# Reading a minibinder interface on a Salegentibacter DUF5004 protein

The surface that the binder covers is made mostly of β-strands, with a short helical stretch alongside, and it mixes charged side chains with aromatic and aliphatic ones. It belongs to a DUF5004 domain-containing protein from Salegentibacter, and the sequence here may be just one domain of that protein.

Target: MIKIFNLRKTFFAAGLMLLLGSCEPSNDDIAAVNISQTNLTVIDRDAMVGEWQLTTMQADTLVDLNGDGLGHVNILEETTCFDTMGITFNEDGTFSTVNSKLDFNYGVNADEFKCLSGRTDHGTWDVENDELILNLEINGEVYTDRKLIDKDTDTFGFDVSKFESSQYVDDPGDSHASHILVLAVEYTRVN

Starting binder: QSLGSVHMTKEEFKDRMKEHKELVKILEDAKANPGTMSDEEIEFLEDIIRVMLDNLLWAAQMQ

The two are predicted to dock like this:
């Protein structure tokens, strides 16, 4: 799967190579420049082992869910709903997660977001190059999820597409509630 | 629009499980036969599959 947008790293690489590539020599430098400007990161599987906590959930807009009149782009500053979200990757190839969601209910009371929390998932995991692979089981059947991740020493994260955003914050549809898109998440190592 | 509710009857859950499997098979066939879907269509199908899986995981916890 080819992922398009680590634009900042790609931009810096392109900028540097333009400075060098316009000079010399044409053949090897052109090959070395490699206009793909992809980050060809191979993630060490063993570096994923451990406990990780969600620390960033970036929205497309300033969010004020706690009603204090102060909006934040990091949704975690506006609600406690995601405070328990984390992932543990075990050396034996198993994983566990705790997940949350801001669920939107059209309702008898009022249209509003409600926190669903405490969903635990279990399965097996692996890393292939820069893809995190999760194998999850529902009623004895295995389902595979693949995510392109960006990893640093003590963090990893991934982009969230428009459709995937509803996994974290439900789409309120035609209601008066705010439309919030989650654009990216980041996890930080606890252990 | 909405990709479905996490609140399902047992019969709805079975139907969604079947639909999810069918979409996964469509995705696998598209990947095995390059050129039948564009990269953008494949990414869109992958997104749908992930959201359906997430809804199924919530629904399974509620059963």
């Amino acid at each position: 799967m080819i992922k398009i947008f680590n634009l900042r790293k790609t931009f810096f690489a392109a900028g540097l190579m333009l400075l060098l590539g316009s000079c010399e020599p044409s053949n090897d430098d052109i090959a070395a420049v490699n206009i793909s400007q992809t980050n060809l990161t191979v993630i060490d599987r063993d570096a994923m082992v451990g406990e990780w906590q969600l620390t960033t959930m970036q929205a497309d807009t300033l969010v004020d869910l706690n009603g204090d009149g102060l909006g934040h782009v990091n949704i975690l500053e506006e609600t406690t709903c995601f405070d328990t979200m984390g992932i543990t990757f075990n050396e034996d190839g198993t994983f566990s997660t705790v997940n949350s969601k801001l669920d939107f209910n059209y309702g008898v009371n009022a249209d509003e977001f409600k926190c669903l929390s405490g969903r635990t998932d279990h399965g097996t995991w692996d890393v292939e190059n820069d893809e995190l692979i999760l194998n999850l089981e529902i009623n004895g059947e295995v389902y595979t999820d693949r995510k392109l991740i960006d990893k640093d020493t003590d963090t990893f994260g991934f982009d969230v597409s428009k459709f995937e955003s509803s996994q974290y914050v439900d789409d309120p549809g035609d209601s008066h509630a705010s439309h919030i898109l989650v654009l990216a998440v980041e996890y930080t190592r606890v252990n | 629009q909405s990709l479905g509710s996490v609140h399902m009857t047992k019969e709805e859950f079975k139907d969604r499980m079947k639909e999810h499997k069918e979409l996964v098979k469509i995705l696998e066939d598209a990947k095995a036969n390059p050129g039948t879907m564009s990269d953008e269509e494949i990414e869109f199908l992958e997104d749908i599959i992930r959201v359906m899986l997430d809804n199924l995981l919530w629904a399974a916890q509620m059963q």

The 63-residue binder meets this surface with two helices. Each round introduces mutations into the template, the best design so far, and compares the result with it. All structures and effects come from computed models, not from experiments. Mutations are always in the binder; Arg8 and every residue numbered above 63 belong to the target.

## 1. H7N/M62Q

What follows from H7N/M62Q, one mutation in a loop and one at the end of helix 2? The modelled interaction gets weaker. His7 only grazes the target's Asp103 and Asn105, while Met62 rests on Leu116; neither replacement keeps a stable contact. Losing that hydrophobic contact may contribute, and the pair is dropped.

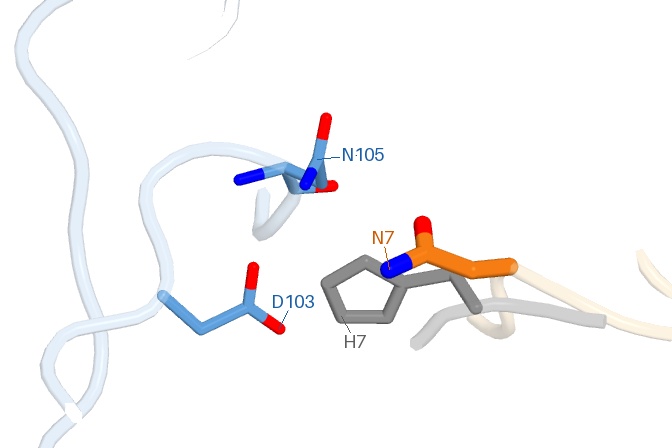
H7N near the target's Asp103 and Asn105, with the old side chain gray, the new one orange and target residues blue. These views use one predicted model apiece and draw its polar contacts as dashes; the description keeps to bonds found in a majority of the models.

## 2. K21M

How does helix 1 respond to K21M? The mutation is predicted to be deleterious. Lys21 forms a salt bridge with the target's Glu141, whereas uncharged methionine merely brushes Tyr143. The binder shifts and finds polar contacts elsewhere, which apparently do not compensate. Lysine stays.

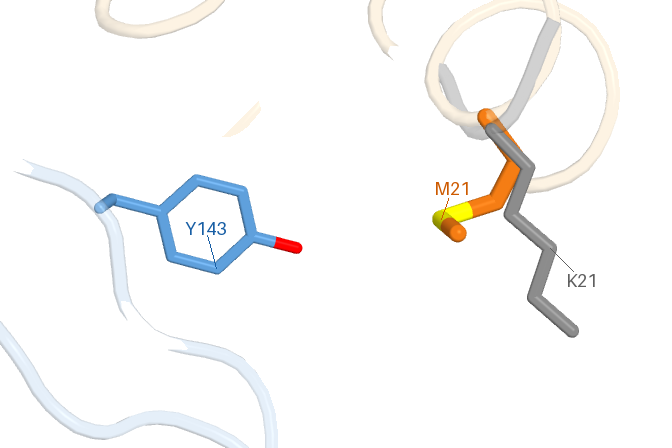
K21M beside the target's Tyr143.

## 3. H7Y/L53V/D54S/L57A

What do a loop tyrosine and three smaller side chains in helix 2 bring? With H7Y/L53V/D54S/L57A, the modelled interface improves. Tyr7 hydrogen-bonds to the target's Asp103, and Val53 retains the contact with Tyr143. Ser54 trades a salt bridge to Arg119 for a hydrogen bond, while Ala57 still touches Arg119 and Ile138 but no longer Asp121.

Less bulk may let the helix settle better, though no single mutation can take the credit. All four enter the template.

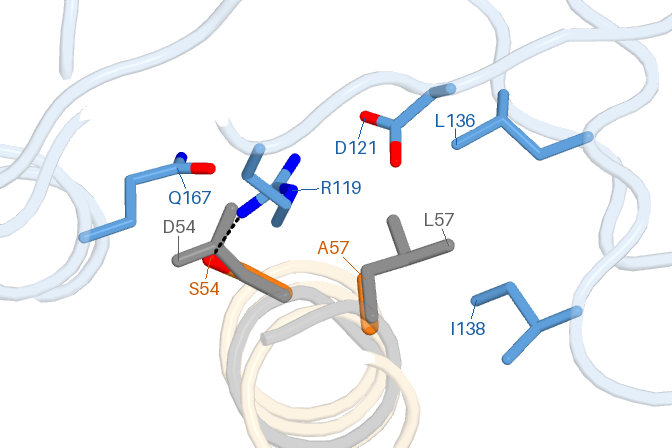
L57A and D54S with the target's Arg119, Asp121, Leu136, Ile138 and Gln167.

## 4. M17Q

And M17Q, back in helix 1? It is computed to be favorable. Met17 lies against the target's Glu141, whereas Gln17 hydrogen-bonds to Tyr143. An amide of similar length probably suits these polar neighbors better than methionine does. Gln17 is carried forward.

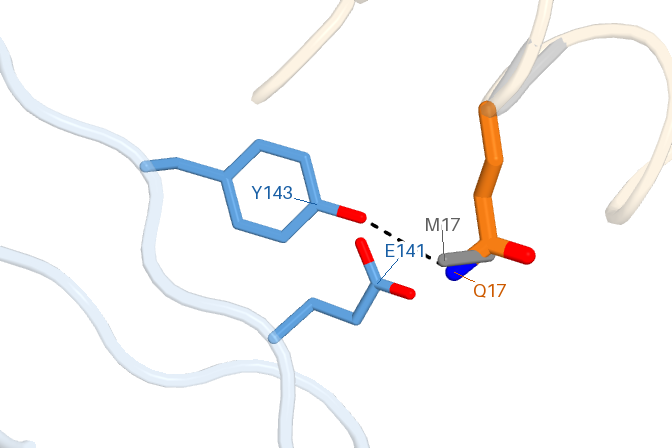
M17Q near the target's Glu141 and Tyr143.

## 5. D47N/R50Y/V51A/A57D

What if D47N/R50Y/V51A/A57D rearranges the charges along helix 2? The set is predicted to be neutral. Asn47 removes a negative charge near the target's Glu164 but loses the hydrogen bond to Ser161. Tyr50 gives up salt bridges to Asp145 and Glu164, lying along Thr144, Asp145 and Arg146 instead. Ala51 still touches Phe163, and Asp57 pairs with Arg119 while approaching the like-charged Asp121. Gains and losses may cancel; the template is unchanged.

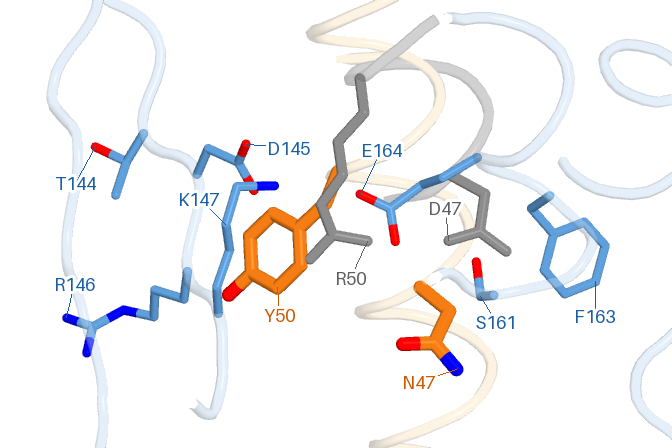
R50Y and D47N with the target's Thr144, Asp145, Arg146, Lys147, Ser161, Phe163 and Glu164.

## 6. Q17S/R50I/A60P/M62L

How does Q17S/R50I/A60P/M62L, spread over both helices, compare? It underperforms badly in silico. No reliable binding pose emerges, so the new contacts cannot be read. The set replaces residues that engage the target's Tyr143, Asp145, Glu164 and Leu116, and puts a helix-disrupting proline into helix 2. Any of these could matter, and none is kept.

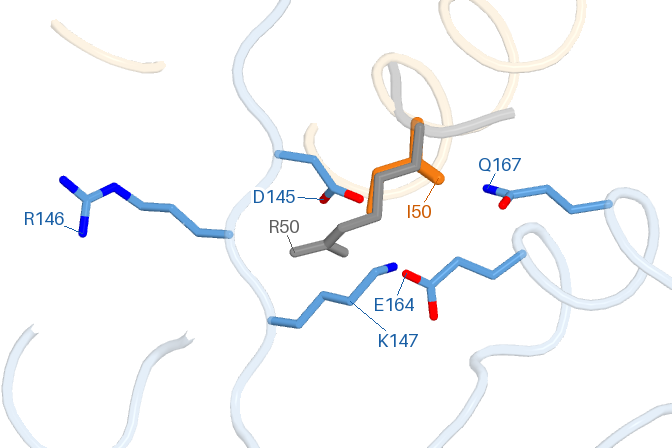
R50I with the target's Asp145, Arg146, Lys147, Glu164 and Gln167.

## 7. F44L/D47S

What comes of F44L/D47S, about a turn apart in helix 2? The modelled interaction gets stronger. Leu44 sits on the target's Phe163, as phenylalanine does. Ser47 preserves the hydrogen bond to Ser161 without placing a negative charge beside Glu164. Relief of that repulsion is a plausible reason, although the two mutations are not tested separately. Both join the template.

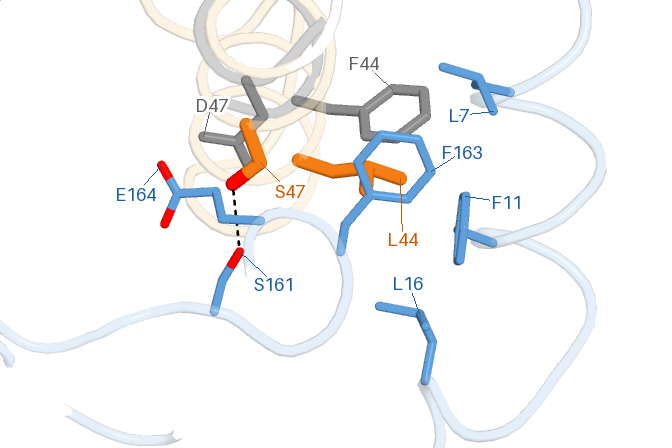
D47S and F44L with the target's Leu7, Phe11, Leu16, Ser161, Phe163 and Glu164.

## 8. Y7A/E41T/R50Y/Q61M

Where does Y7A/E41T/R50Y/Q61M lead? The modelled interface deteriorates. Ala7 loses the hydrogen bond to the target's Asp103, Thr41 loses touch with Arg8, and Met61 cannot reproduce glutamine's hydrogen bond to the Thr120 backbone. Tyr50 again replaces salt bridges with packing. Since it also appears in the neutral set of round 5, it cannot simply be blamed. The template stands.

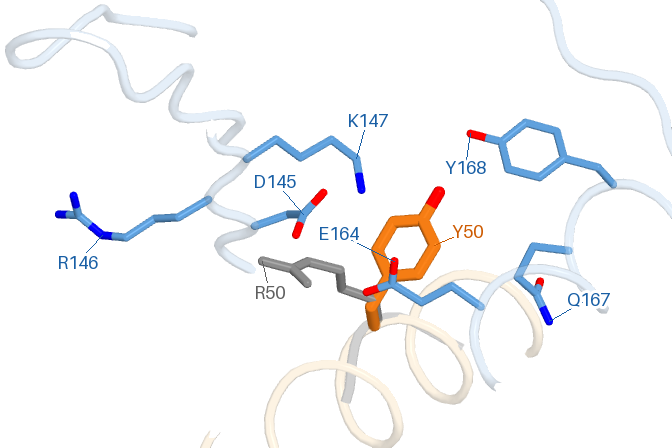
R50Y with the target's Asp145, Arg146, Lys147, Glu164, Gln167 and Tyr168.

## 9. Q17W

What does a large aromatic side chain do at position 17? Q17W is computed to be unfavorable. Tryptophan contacts the target's Ile138 and hydrogen-bonds to Glu141, but the bond to Tyr143 disappears. As the binder moves, His20 leaves Tyr143, and Ile48 and Val51 leave Phe163. The local gain seems to cost packing elsewhere, so glutamine remains.

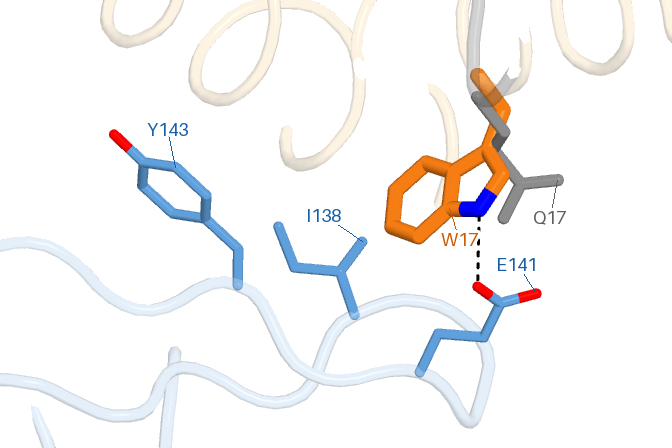
Q17W beside the target's Ile138, Glu141 and Tyr143.

## 10. R50Q

How much does the charge at position 50 matter? With R50Q, the modelled interaction is about as strong as before. Arg50 forms salt bridges with the target's Asp145 and Glu164 but also sits near the positive Lys147. Gln50 hydrogen-bonds to all three and to Gln167. A neutral amide can apparently serve this mixed-charge patch equally well. The template keeps arginine.

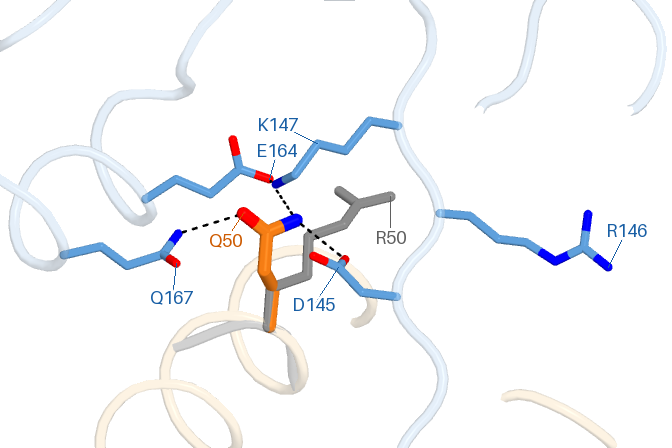
R50Q among the target's Asp145, Arg146, Lys147, Glu164 and Gln167.

## 11. L56M/A57E

What about the adjacent mutations L56M/A57E? They are predicted to be strongly deleterious. Met56 loses leucine's contact with the target's Tyr143. Glu57 stays against Arg119 and Ile138 and adds a hydrogen bond to Asn139, but the binder shifts, breaking the bonds from Tyr7 to Asp103 and from Gln17 to Tyr143. Longer side chains may fit poorly here. Neither is adopted.

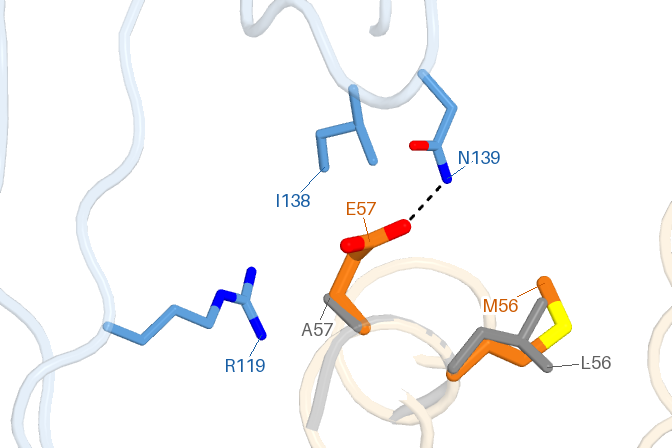
A57E and L56M with the target's Arg119, Ile138 and Asn139.

## 12. M37Y

What is the effect of M37Y, in the loop between the helices? It performs on a par with the template in silico. Met37 touches the target's Arg8, while tyrosine finds no lasting partner, suggesting that this contact contributes little. Methionine stays.

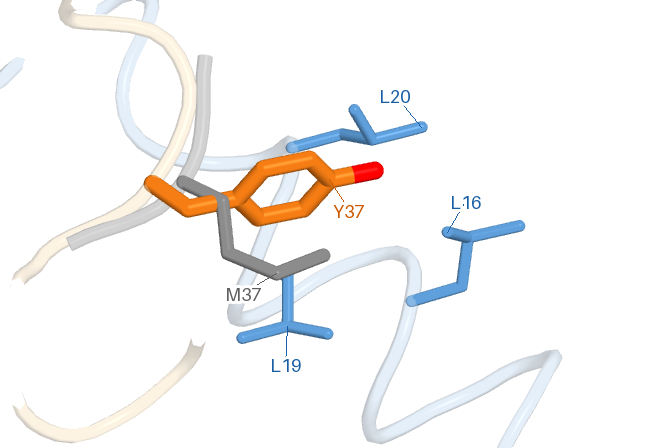
M37Y with the target's Leu16, Leu19 and Leu20.

## 13. L44I/R50W/V51N/V53M

How does helix 2 fare with L44I/R50W/V51N/V53M? The modelled interaction weakens. Ile44 stays on the target's Phe163, and Asn51 swaps packing on that residue for a hydrogen bond to its backbone. Trp50 loses the salt bridges but spreads as far as Tyr168, and Met53 reaches beyond Tyr143 to Leu136 and Asp145.

Meanwhile, Ile48 leaves Phe163, and Tyr7 and Ser54 lose their hydrogen bonds. Added bulk may displace the binder, and the set is discarded.

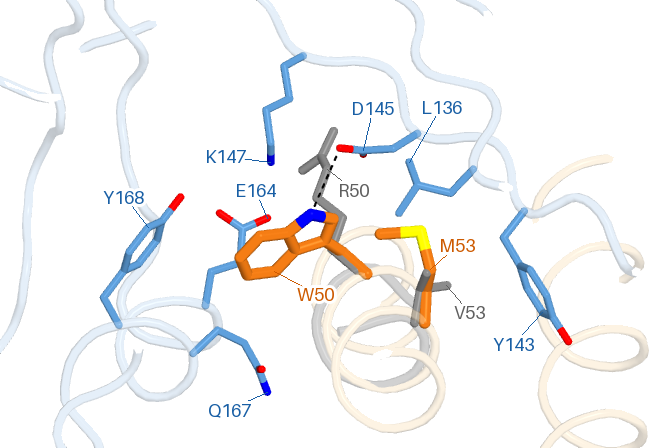
R50W and V53M with the target's Leu136, Tyr143, Asp145, Lys147, Glu164, Gln167 and Tyr168.

## 14. Q17N/L44G

What happens when Q17N/L44G trims a side chain in each helix? The pair underperforms in silico. Asn17 still hydrogen-bonds to the target's Tyr143, but Gly44 hardly reaches Phe163. Lost packing and glycine's poor helix propensity are the likelier causes, though asparagine is not tested alone. Gln17 and Leu44 remain.

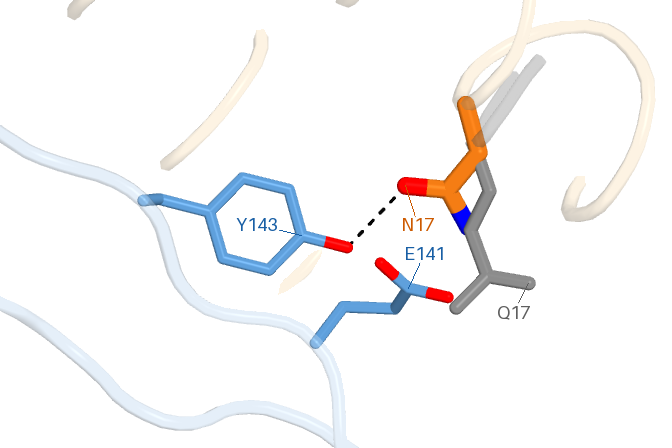
Q17N near the target's Glu141 and Tyr143.

## 15. E41D/S54A

And the small changes E41D/S54A? Together they are predicted to be neutral. Asp41 no longer holds the contact with the target's Arg8. Ala54 loses the hydrogen bond to Arg119 and only skims Gln167, while Val51 gains a contact with Glu164. Neither lost interaction appears essential, and the template is retained.

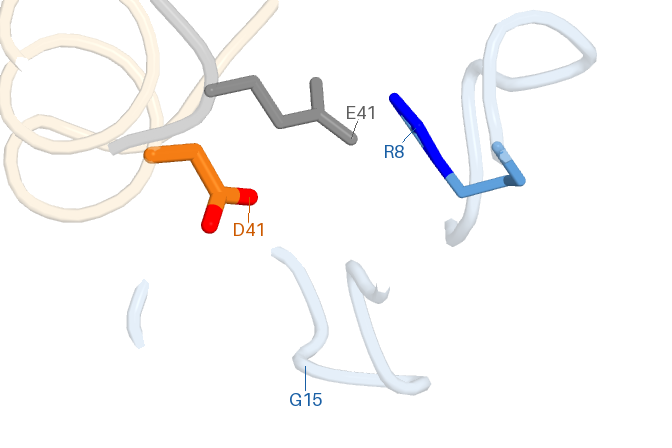
E41D with the target's Arg8 and Gly15.

## What this target wants from a binder

The best design is the template from round 7, carrying H7Y/M17Q/F44L/D47S/L53V/D54S/L57A. Its modelled interaction is much stronger than that of the starting binder, and its interface is predicted with confidence.

Final binder: QSLGSVYMTKEEFKDRQKEHKELVKILEDAKANPGTMSDEEIELLESIIRVMVSNLAWAAQMQ

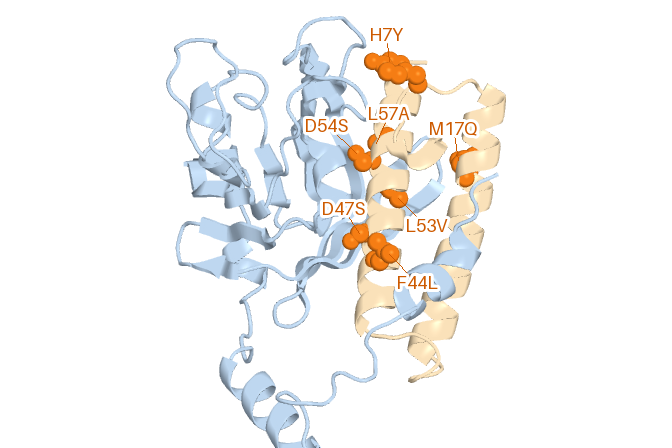
The final complex, with the target pale blue, the binder pale orange and side chains that differ from the start as orange spheres.

The predictions favor hydrophobic cover on two of the target's aromatic residues. The binder's Leu3, Leu44, Ile48 and Val51 surround Phe163, while His20, Val53 and Leu56 lie against Tyr143. Trp58 spans the strands around Lys101, Leu116 and Arg119, with Met62 beside it, although Trp58 itself is never varied.

Around this packing, the models favor well-placed polar groups. The clearest case is the binder's Gln17, which bonds to Tyr143 and does better than methionine or tryptophan. Lysine beats methionine at position 21 in the starting design, and position 50 accepts arginine or glutamine facing Asp145 and Glu164. With evidence only from combined mutations, the predictions also favor Tyr7 toward Asp103, uncharged Ser47 between Ser161 and Glu164, and small residues at 54 and 57 against Arg119. The contacts with Arg8 seem dispensable.

The predictions argue against proline or glycine in helix 2, and against lengthening 56 and 57 together. They also disfavor bulk that gains local contacts while the binder slips from its hold on Tyr143 or Phe163.